# Reading a nanobody's interface with a helix-turn-helix protein

The starting design is a 124-residue nanobody set against a helix-turn-helix domain-containing protein from Bacillaceae. Every structure and outcome here reflects how a computer model sees the interface, and none comes from an experiment.

Target: MTKFVFANVDELREFMDKEVITTSEAIEIIGCSRQNLKQLVDHKTLNPIKSTNRDRLFLRKDIEGYKKKR

Starting design: QVQLVESGGGLVQTGDSLRLSCAASGRTSDILLMGWFRQAPGKERELVAAIFETSDVKYYADFAKGRFTISRDNAKNMLYLRMSSLKPEDTAVYYCAAVVITFRGGRKKTYFYWGQGTQVTVSS

This is the structural model for those sequences.
């Protein structure tokens, strides 16, 4: 219930570890291909919170929200 | 590596406003989230506010809601905390923090970087 209100360093670390997910984690949750996920990002259906040279990072809630609507 | 330097602390009166600044340097493109924490003597370091690299996702501690505003200037790699309606209970060292997620051996790893802290003292 209060997972988005983190009061200290340990809770923020746990939040980041759990709630910020990679492309590989996102495709497993949705049940889609990497190509499909790329299309969702390109069309702005899903918006990563960060893109690095090695990966895209997403909020878990955004990915799970997409899965529920699908 | 990320380096963080806070400024803007000082001695103020109850009811005053104060703006803290945090200059980030180094590998700032790796920063995912920045935030302000505070620590009063004998107490645990606690969250004040946090913001993702995008300005749309912000978090505030309950004591900060309605009084404090976190903001970020991406062009300057600056993080700000505007504090208003200050109370003696807000007296603490305020720390800027940056959170980076990296990959080592294919595993996601979360790292924190901290500034030196800036003292805020609110007198009655």
């Amino acid at each position: 219930m209060t997972k988005f209100v983190f009061a200290n360093v340990d809770e923020l670390r746990e939040f980041m570890d759990k709630e910020v997910i990679t492309t590989s984690e996102a495709i497993e949750i949705i049940g889609c291909s990497r190509q499909n996920l790329k299309q969702l990002v390109d069309h702005k259906t899903l918006n990563p919170i960060k893109s690095t040279n090695r990966d895209r990072l997403f909020l878990r809630k955004d990915i799970e929200g997409y899965k529920k609507k699908r | 590596q990320v380096q963080l330097v806070e400024s803007g602390g000082g001695l103020v009166q109850t009811g005053d406003s104060l703006r803290l600044s945090c200059a980030a340097s180094g590998r700032t493109s790796d920063i995912l989230l920045m935030g302000w924490f505070r620590q009063a003597p004998g107490k645990e370091r606690e969250l004040v506010a946090a913001i993702f690299e995008t300005s749309d996702v912000k978090y505030y501690a309950d004591f900060a809601k309605g009084r404090f505003t976190i903001s970020r200037d991406n062009a300057k790699n600056m993080l700000y905390l505007r504090m208003s309606s200050l109370k003696p209970e807000d007296t603490a060292v305020y720390y800027c923090a940056a959170v980076v997620i990296t990959f080592r051996g294919g595993r996601k790893k979360t790292y924190f970087y901290w500034g030196q802290g800036t003292q805020v003292t609110v007198s009655s």

Numbering runs sequentially along each chain, without an antibody scheme. The binder's framework residues Phe37, Leu47 and Trp114 cover the target from Phe6 to Leu12. Its CDR3 loop crosses the helix bearing target Arg13, Met16 and Asp17, while CDR1 and CDR2 reach the strand bearing target Ile49 and Lys50.

All substitutions are in the binder. Each design is built on and compared with the working design, the best so far.

## The target's N-terminal stretch, helix and strands

Design 1. In terms of predicted binding, is Y59Q an improvement or a regression over the starting design?

Result: An improvement. In CDR2, Tyr59 only rests against target Phe6. Gln59 keeps that contact, reaches target Val5 and hydrogen-bonds to the backbone of Phe4 and Phe6. An amide plausibly suits this exposed backbone, and binder Phe52 and Val57 now meet target Phe4 as well. Y59Q enters the working design.

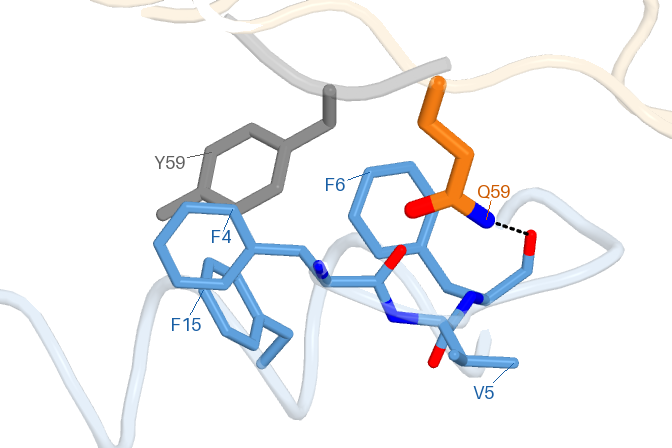
Y59Q beside target Phe4, Val5, Phe6 and Phe15, with the old side chain gray, the new one orange and target residues blue. These views use one predicted model apiece and draw its polar contacts as dashes; the text counts only contacts that most of the models share.

Design 2. Consider S29F with F112S. Do they raise, lower or preserve predicted binding?

Result: They lower it. Position 29 in CDR1 bonds to target Lys50 through its backbone with either side chain. In CDR3, Phe112 lies across target Val9, Leu12 and Arg13, whereas the small serine finds no steady partner. Uncovering that helix face is the likelier cost, though neither substitution is tested alone.

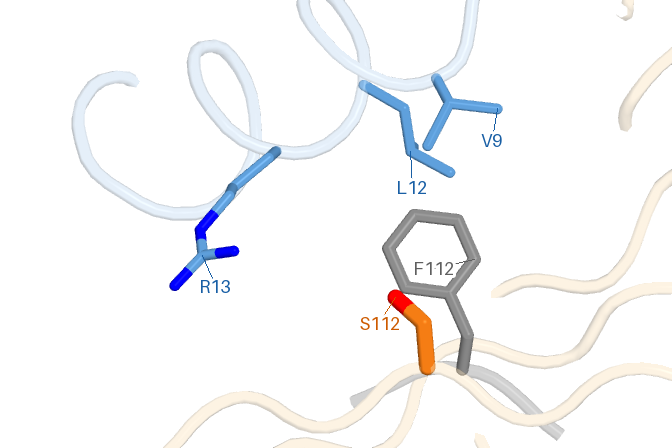
F112S with target Val9, Leu12 and Arg13.

Design 3. Is the predicted effect of F52N plus I101F on affinity enhancing, neutral or detrimental?

Result: Detrimental. In CDR3, Phe101 adds target Met16 and Val20 to isoleucine's contact with Leu57. In CDR2, however, Phe52 sits against target Phe4 and Phe15, and asparagine only grazes Phe4. The loss of nonpolar contact there may outweigh the gain.

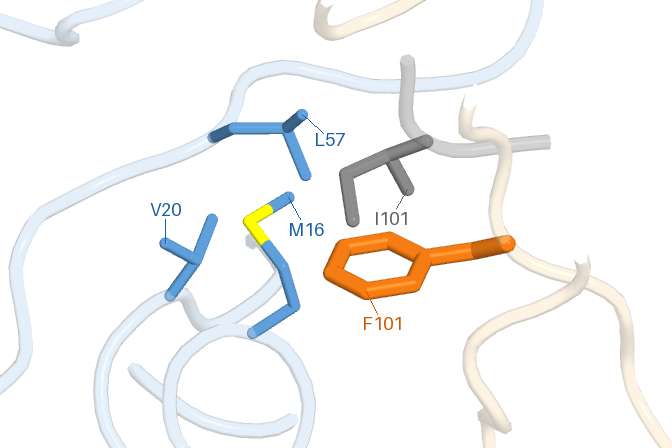
I101F with target Met16, Val20 and Leu57.

Design 4. Do L32V and K108V together improve the predicted affinity?

Result: No, it drops. In CDR1, the shorter Val32 keeps target Lys50 but lets go of Met16 and Leu57. In CDR3, Lys108 hydrogen-bonds to the backbone of target Asp17 and forms a salt bridge with Glu25. Valine can do neither and merely brushes target Thr22. Either loss could contribute.

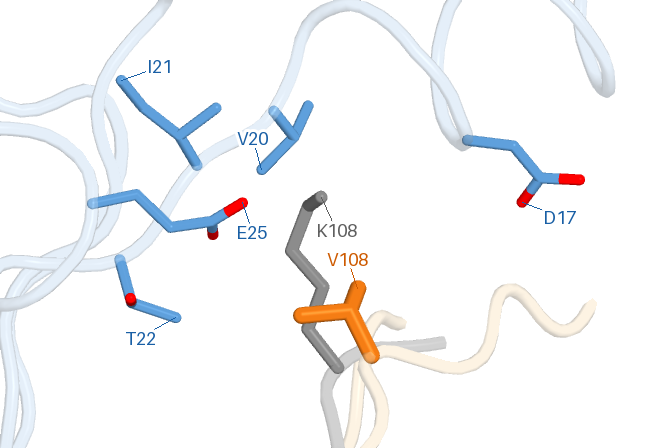
K108V with target Asp17, Val20, Ile21, Thr22 and Glu25.

## CDR2 and the loops around it

Design 5. Are V57R and Q59Y predicted to let the binder engage the target more strongly?

Result: No, about as strongly. Arg57 leaves valine's partners, target Met1 and Phe4, for Leu59 and a salt bridge with Asp62. Binder Tyr59 lies against target Phe4 and Phe6 without glutamine's hydrogen bonds. Gains and losses may cancel, and the working design stands.

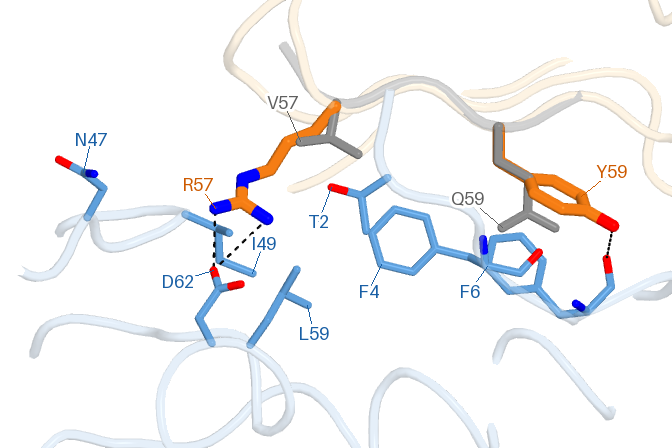
Q59Y and V57R near target Phe4, Phe6, Leu59 and Asp62, with the old binder laid onto the new pose.

Design 6. For predicted binding, is the combination of E53W, T54E, S55V and F112E an improvement or a regression?

Result: An improvement. Thr54 only skims target Ile49, but Glu54 forms a salt bridge with target Lys50. Val55 settles against target Ile49, where serine had no steady contact. Glu112 gives up target Val9 and Leu12 but pairs with Arg13, and position 53 has no steady partner before or after. Matching charges and added nonpolar contact may both help, though no substitution can be singled out. All four join the working design.

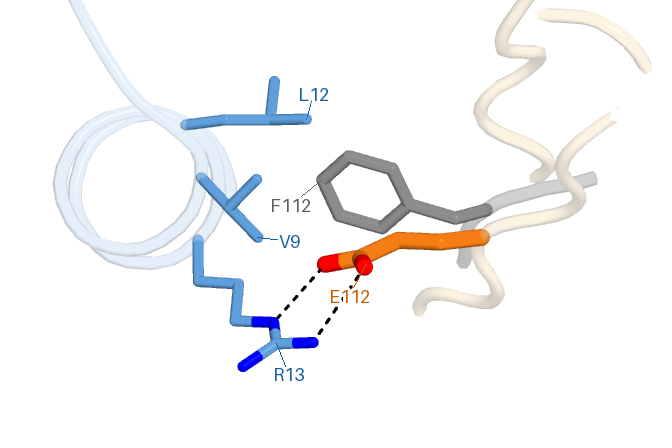
F112E with target Val9, Leu12 and Arg13.

Design 7. Take L32V with F52L. Is binding predicted to rise, fall or hold?

Result: It rises. Val32 keeps target Met16 while releasing Val20, Ile49 and Lys50. Leu52 keeps target Phe4 and Ile49 while releasing Phe15. Meanwhile binder Leu33 gains target Phe6 and Leu12, and binder Phe37 regains Leu12, so the smaller side chains may let their neighbors seat better. L32V also appears in the weaker design 4, so its effect seems to depend on its company. Both substitutions are carried forward.

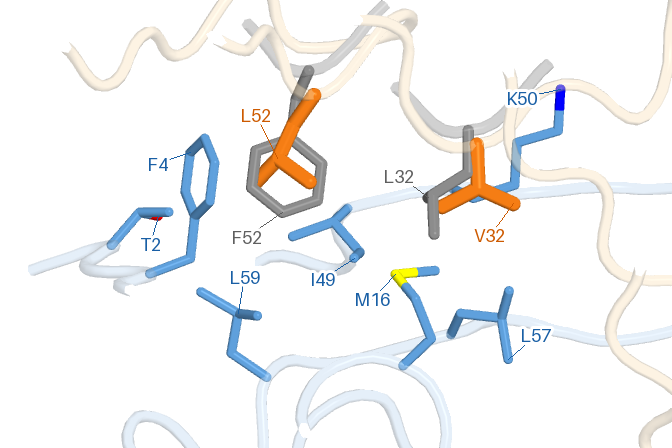
L32V and F52L among target Phe4, Met16, Ile49, Lys50, Leu57 and Leu59.

Design 8. How would you classify L52D plus F103V for predicted affinity: enhancing, neutral or detrimental?

Result: Strongly detrimental. Asp52 still meets target Phe4 and gains a salt bridge with Lys3, but loses Ile49. In CDR3, Val103 keeps target Asp55 and trades Leu57 for Thr22. Placing a charge among nonpolar residues is probably costly despite the salt bridge, though the valine may share the blame.

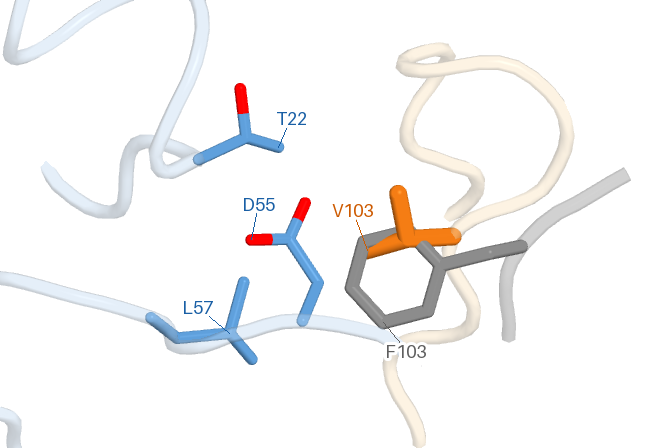
F103V with target Thr22, Asp55 and Leu57.

Design 9. Can you tell whether E54D with E112Q improves the computed affinity?

Result: No improvement; it holds steady. The shorter Asp54 keeps the salt bridge with target Lys50 but loses the hydrogen bond to the Ser51 backbone. Neutral Gln112 gives up the salt bridge with target Arg13 and only brushes the helix. Neither lost interaction appears essential here. The working design is unchanged.

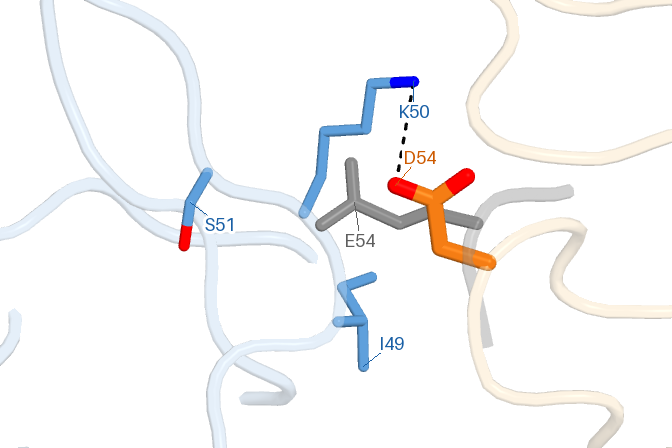
E54D with target Ile49, Lys50 and Ser51.

Design 10. Will L52V give stronger predicted engagement of the target?

Result: No, far weaker. Valine touches target Phe4 and Ile49 just as leucine does, so its own contacts do not explain the drop. Nearby, binder Leu33 loses target Leu12, and binder Glu54 loses its bond to target Ser51. The shorter, beta-branched side chain may fill the space poorly and unsettle its neighbors.

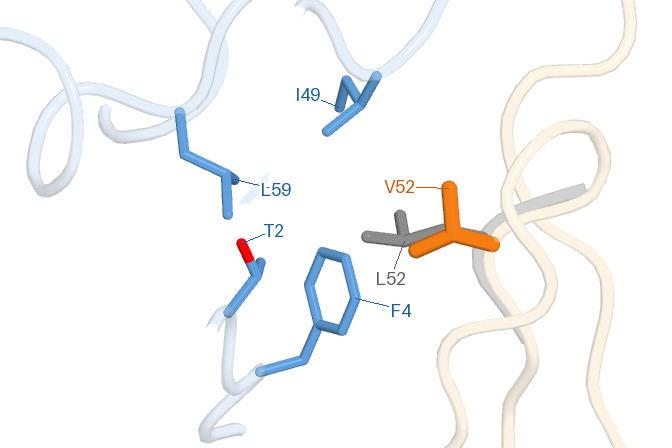
L52V with target Thr2, Phe4, Ile49 and Leu59.

Design 11. In predicted binding, is the D30K, E54L variant an advance on the working design or a setback?

Result: A large setback. Position 30 in CDR1 hardly reaches target Lys50 as either residue. Leu54 still leans on that lysine but loses both the salt bridge and the hydrogen bond to target Ser51. The pair removes two acids and adds a positive charge near a positive target residue, a plausible electrostatic mismatch.

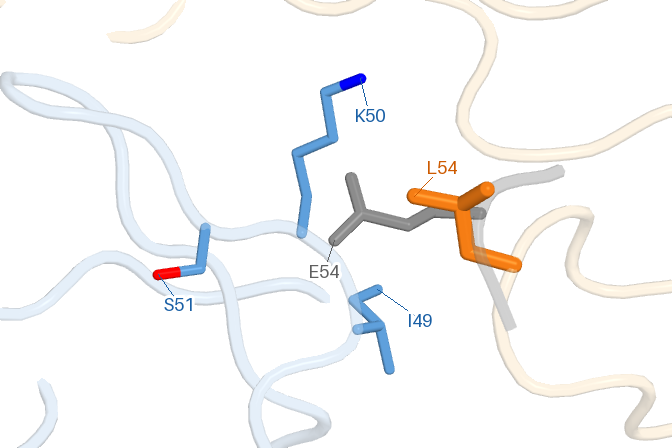
E54L with target Ile49, Lys50 and Ser51.

Design 12. Consider Q59Y by itself. Does it raise, lower or preserve predicted binding?

Result: It preserves it. Tyr59 touches only target Phe6, giving up contact with Phe4 and Val5 and the backbone bonds to Val5 and Phe6. Glutamine's advantage in design 1 therefore seems to depend on the surrounding residues, for reasons the contacts leave unclear. The working design keeps Gln59.

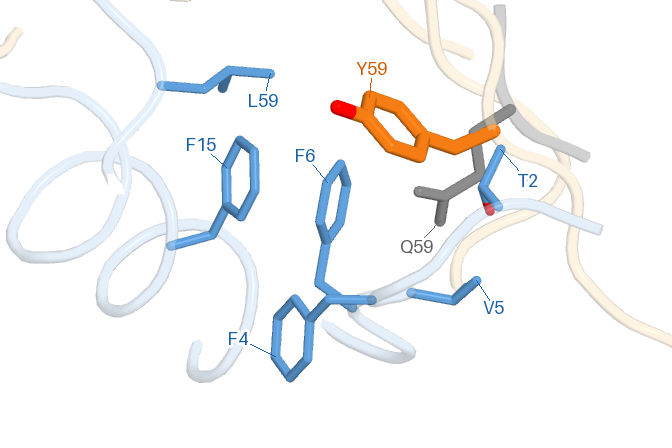
Q59Y with target Phe4, Val5, Phe6 and Phe15.

## Across CDR1, CDR2 and CDR3

Design 13. Taken together, are S29A, D30E, I31F and L52Y enhancing, neutral or detrimental to predicted affinity?

Result: Markedly detrimental. CDR1 keeps its backbone bonds to target Lys50 from positions 29 and 31, and position 30 still hardly touches it. Tyr52 retains target Ile49 but loses Phe4, and binder Leu33 loses target Leu12. A poor fit for tyrosine's ring and hydroxyl is plausible, but the CDR1 substitutions cannot be cleared.

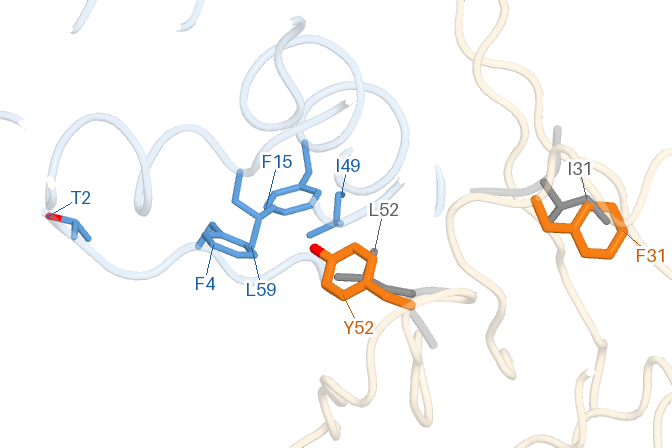
L52Y and I31F with target Phe4, Phe15, Ile49 and Leu59.

Design 14. Does predicted affinity improve with L52V, Q59K, V99G and F103Y?

Result: No, it drops sharply. Val52 loses target Phe4, while Lys59 keeps only Phe4 and forfeits the backbone bonds. In CDR3, Gly99 has no side chain to cover target Leu12 and Met16, and Tyr103 keeps target Asp55 but loses Leu57. L52V alone already causes a large drop, so this says little about the other three.

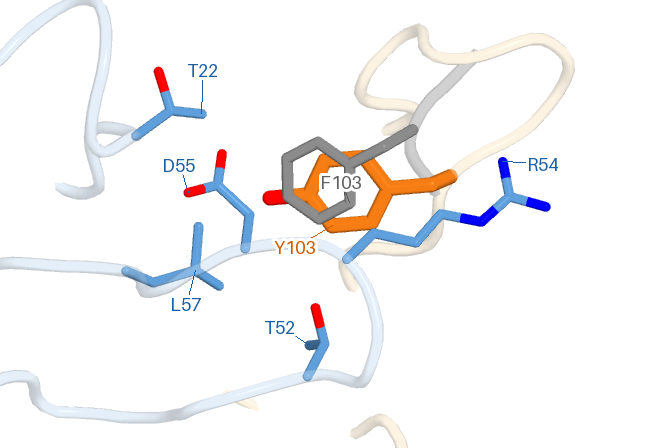
F103Y with target Thr22, Asp55 and Leu57.

Design 15. With V32R and F103S, is the binder expected to hold the target more strongly?

Result: No, much less strongly. The complex is too uncertain for new contacts to be read. In the working design, Val32 rests on target Met16 and Phe103 on target Asp55 and Leu57. A long charged side chain and a small polar one are probably poor replacements for that nonpolar cover.

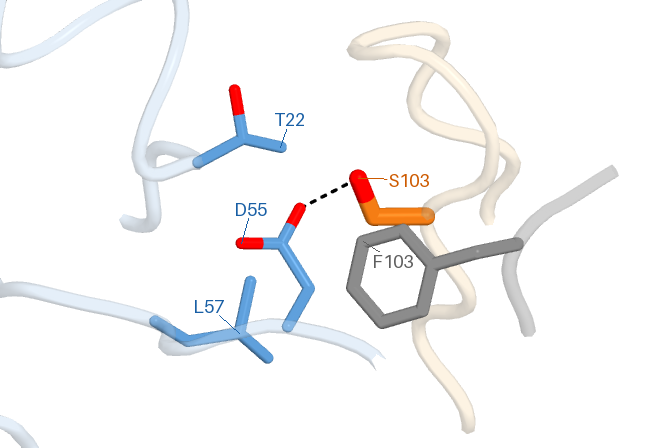
F103S with target Thr22, Asp55 and Leu57.

Design 16. For predicted binding, do L33I, L52H, I101Y and K108H make an improvement or a regression?

Result: A large regression, with no reliable placement of the binder. Beforehand, Leu33 meets target Phe4, Phe6 and Leu12, Leu52 meets target Phe4 and Ile49, and Ile101 meets target Met16 and Leu57. Lys108 bonds to the target backbone at Met16, Asp17 and Val20, which the shorter histidine may not reach. With so much disturbed, no single cause stands out.

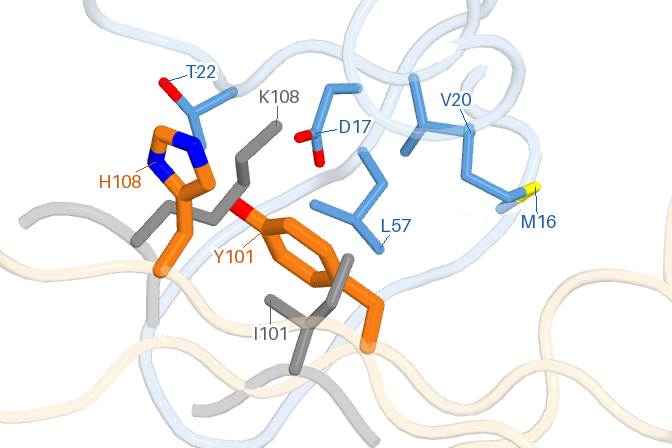
K108H and I101Y with target Met16, Asp17, Val20, Thr22 and Leu57.

Design 17. Now take F103I. Does predicted binding go up, go down or stay level?

Result: It stays level. Isoleucine keeps target Asp55 and exchanges Leu57 for Thr22, suggesting that neither the aromatic ring nor the Leu57 contact is required. Valine makes the same exchange in design 8, which points further toward L52D as the trouble there. The working design keeps Phe103.

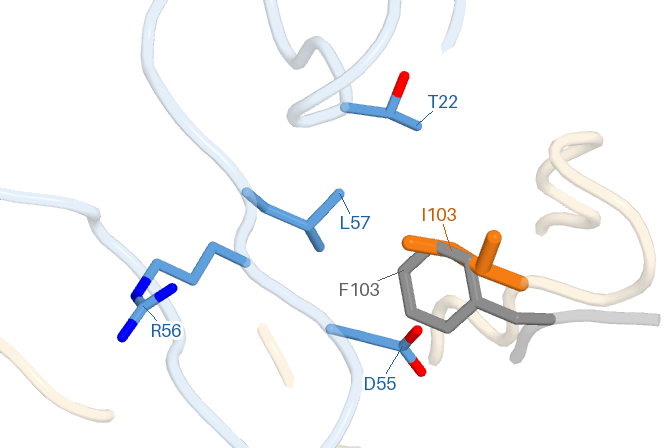
F103I with target Thr22, Asp55, Arg56 and Leu57.

Design 18. Classify the predicted effect of I51D, V57I, Q59M and I101D on affinity: enhancing, neutral or detrimental?

Result: Severely detrimental, and no dependable binding arrangement emerges. In the working design, Ile51 grazes target Phe4, Val57 rests on it, and Gln59 bonds to the adjoining target backbone, as methionine cannot. Asp101 would bring a charge to target Met16 and Leu57. The two aspartates in nonpolar positions are reasonable suspects, though neither is isolated.

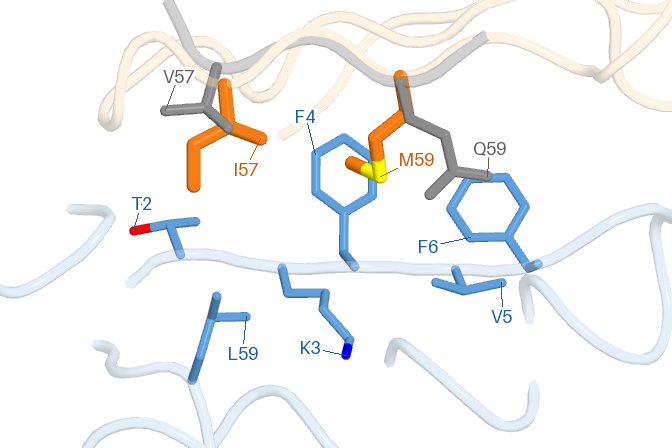
Q59M and V57I near target Phe4, Val5 and Phe6, with the variant laid onto the earlier design's pose.

Design 19. Do E54Q and T110M improve the binder's modelled affinity?

Result: No, it is steady. Gln54 loses the salt bridge but keeps contact with target Lys50 and the hydrogen bond to Ser51. In CDR3, Met110 rests on target Met16, which threonine only skims, while binder Ile101 loses that contact. Position 54 seems able to manage without a charge when it stays polar, although Met110 could be compensating. Neither substitution is kept.

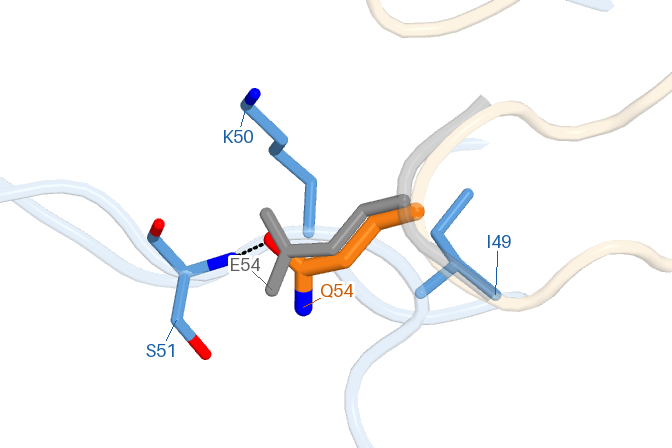
E54Q with target Ile49, Lys50 and Ser51.

## What this target wants

The best overall is design 7, carrying L32V, F52L, E53W, T54E, S55V, Y59Q and F112E. It is predicted to bind far better than the starting design, with a confidently modelled interface.

Final design: QVQLVESGGGLVQTGDSLRLSCAASGRTSDIVLMGWFRQAPGKERELVAAILWEVDVKQYADFAKGRFTISRDNAKNMLYLRMSSLKPEDTAVYYCAAVVITFRGGRKKTYEYWGQGTQVTVSS

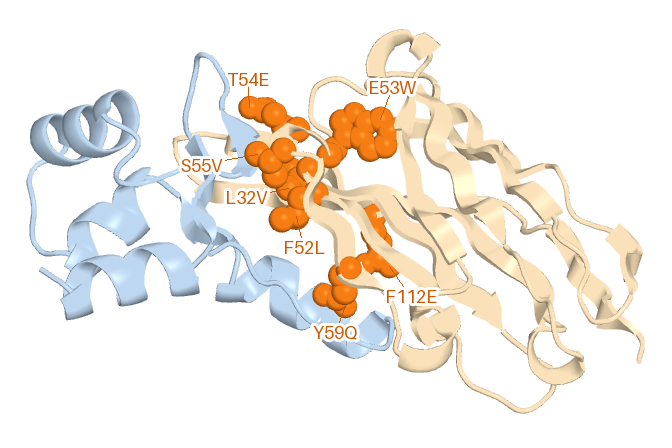
The whole final complex, with the target pale blue, the binder pale orange and side chains that differ from the start as orange spheres.

The predictions favor nonpolar cover over the target's Phe4, Phe6, Val9, Leu12, Met16, Ile49 and Leu57. Binder Val32, Leu33, Val55, Val57, Val99 and Ile101 supply it, together with framework Phe37, Leu47 and Trp114. Binder position 52 shows the clearest preference: leucine does best, phenylalanine is workable, and valine alone is very costly. Position 103 accepts phenylalanine or isoleucine.

Around that core, the predictions favor polar partners. Binder Lys108 reaches the target backbone near Asp17, and both designs that replace it fare worse. Position 54 suits glutamate, aspartate or glutamine beside target Lys50. Glu112 pairs with target Arg13, though glutamine appears acceptable. Gln59 bonds to the target's N-terminal backbone, but tyrosine matches it in the final setting.

On evidence mostly from combined substitutions, the predictions argue against charged or polar residues at binder positions 32, 52 and 101, serine at 103 or 112, and making the binder more positive near target Lys50.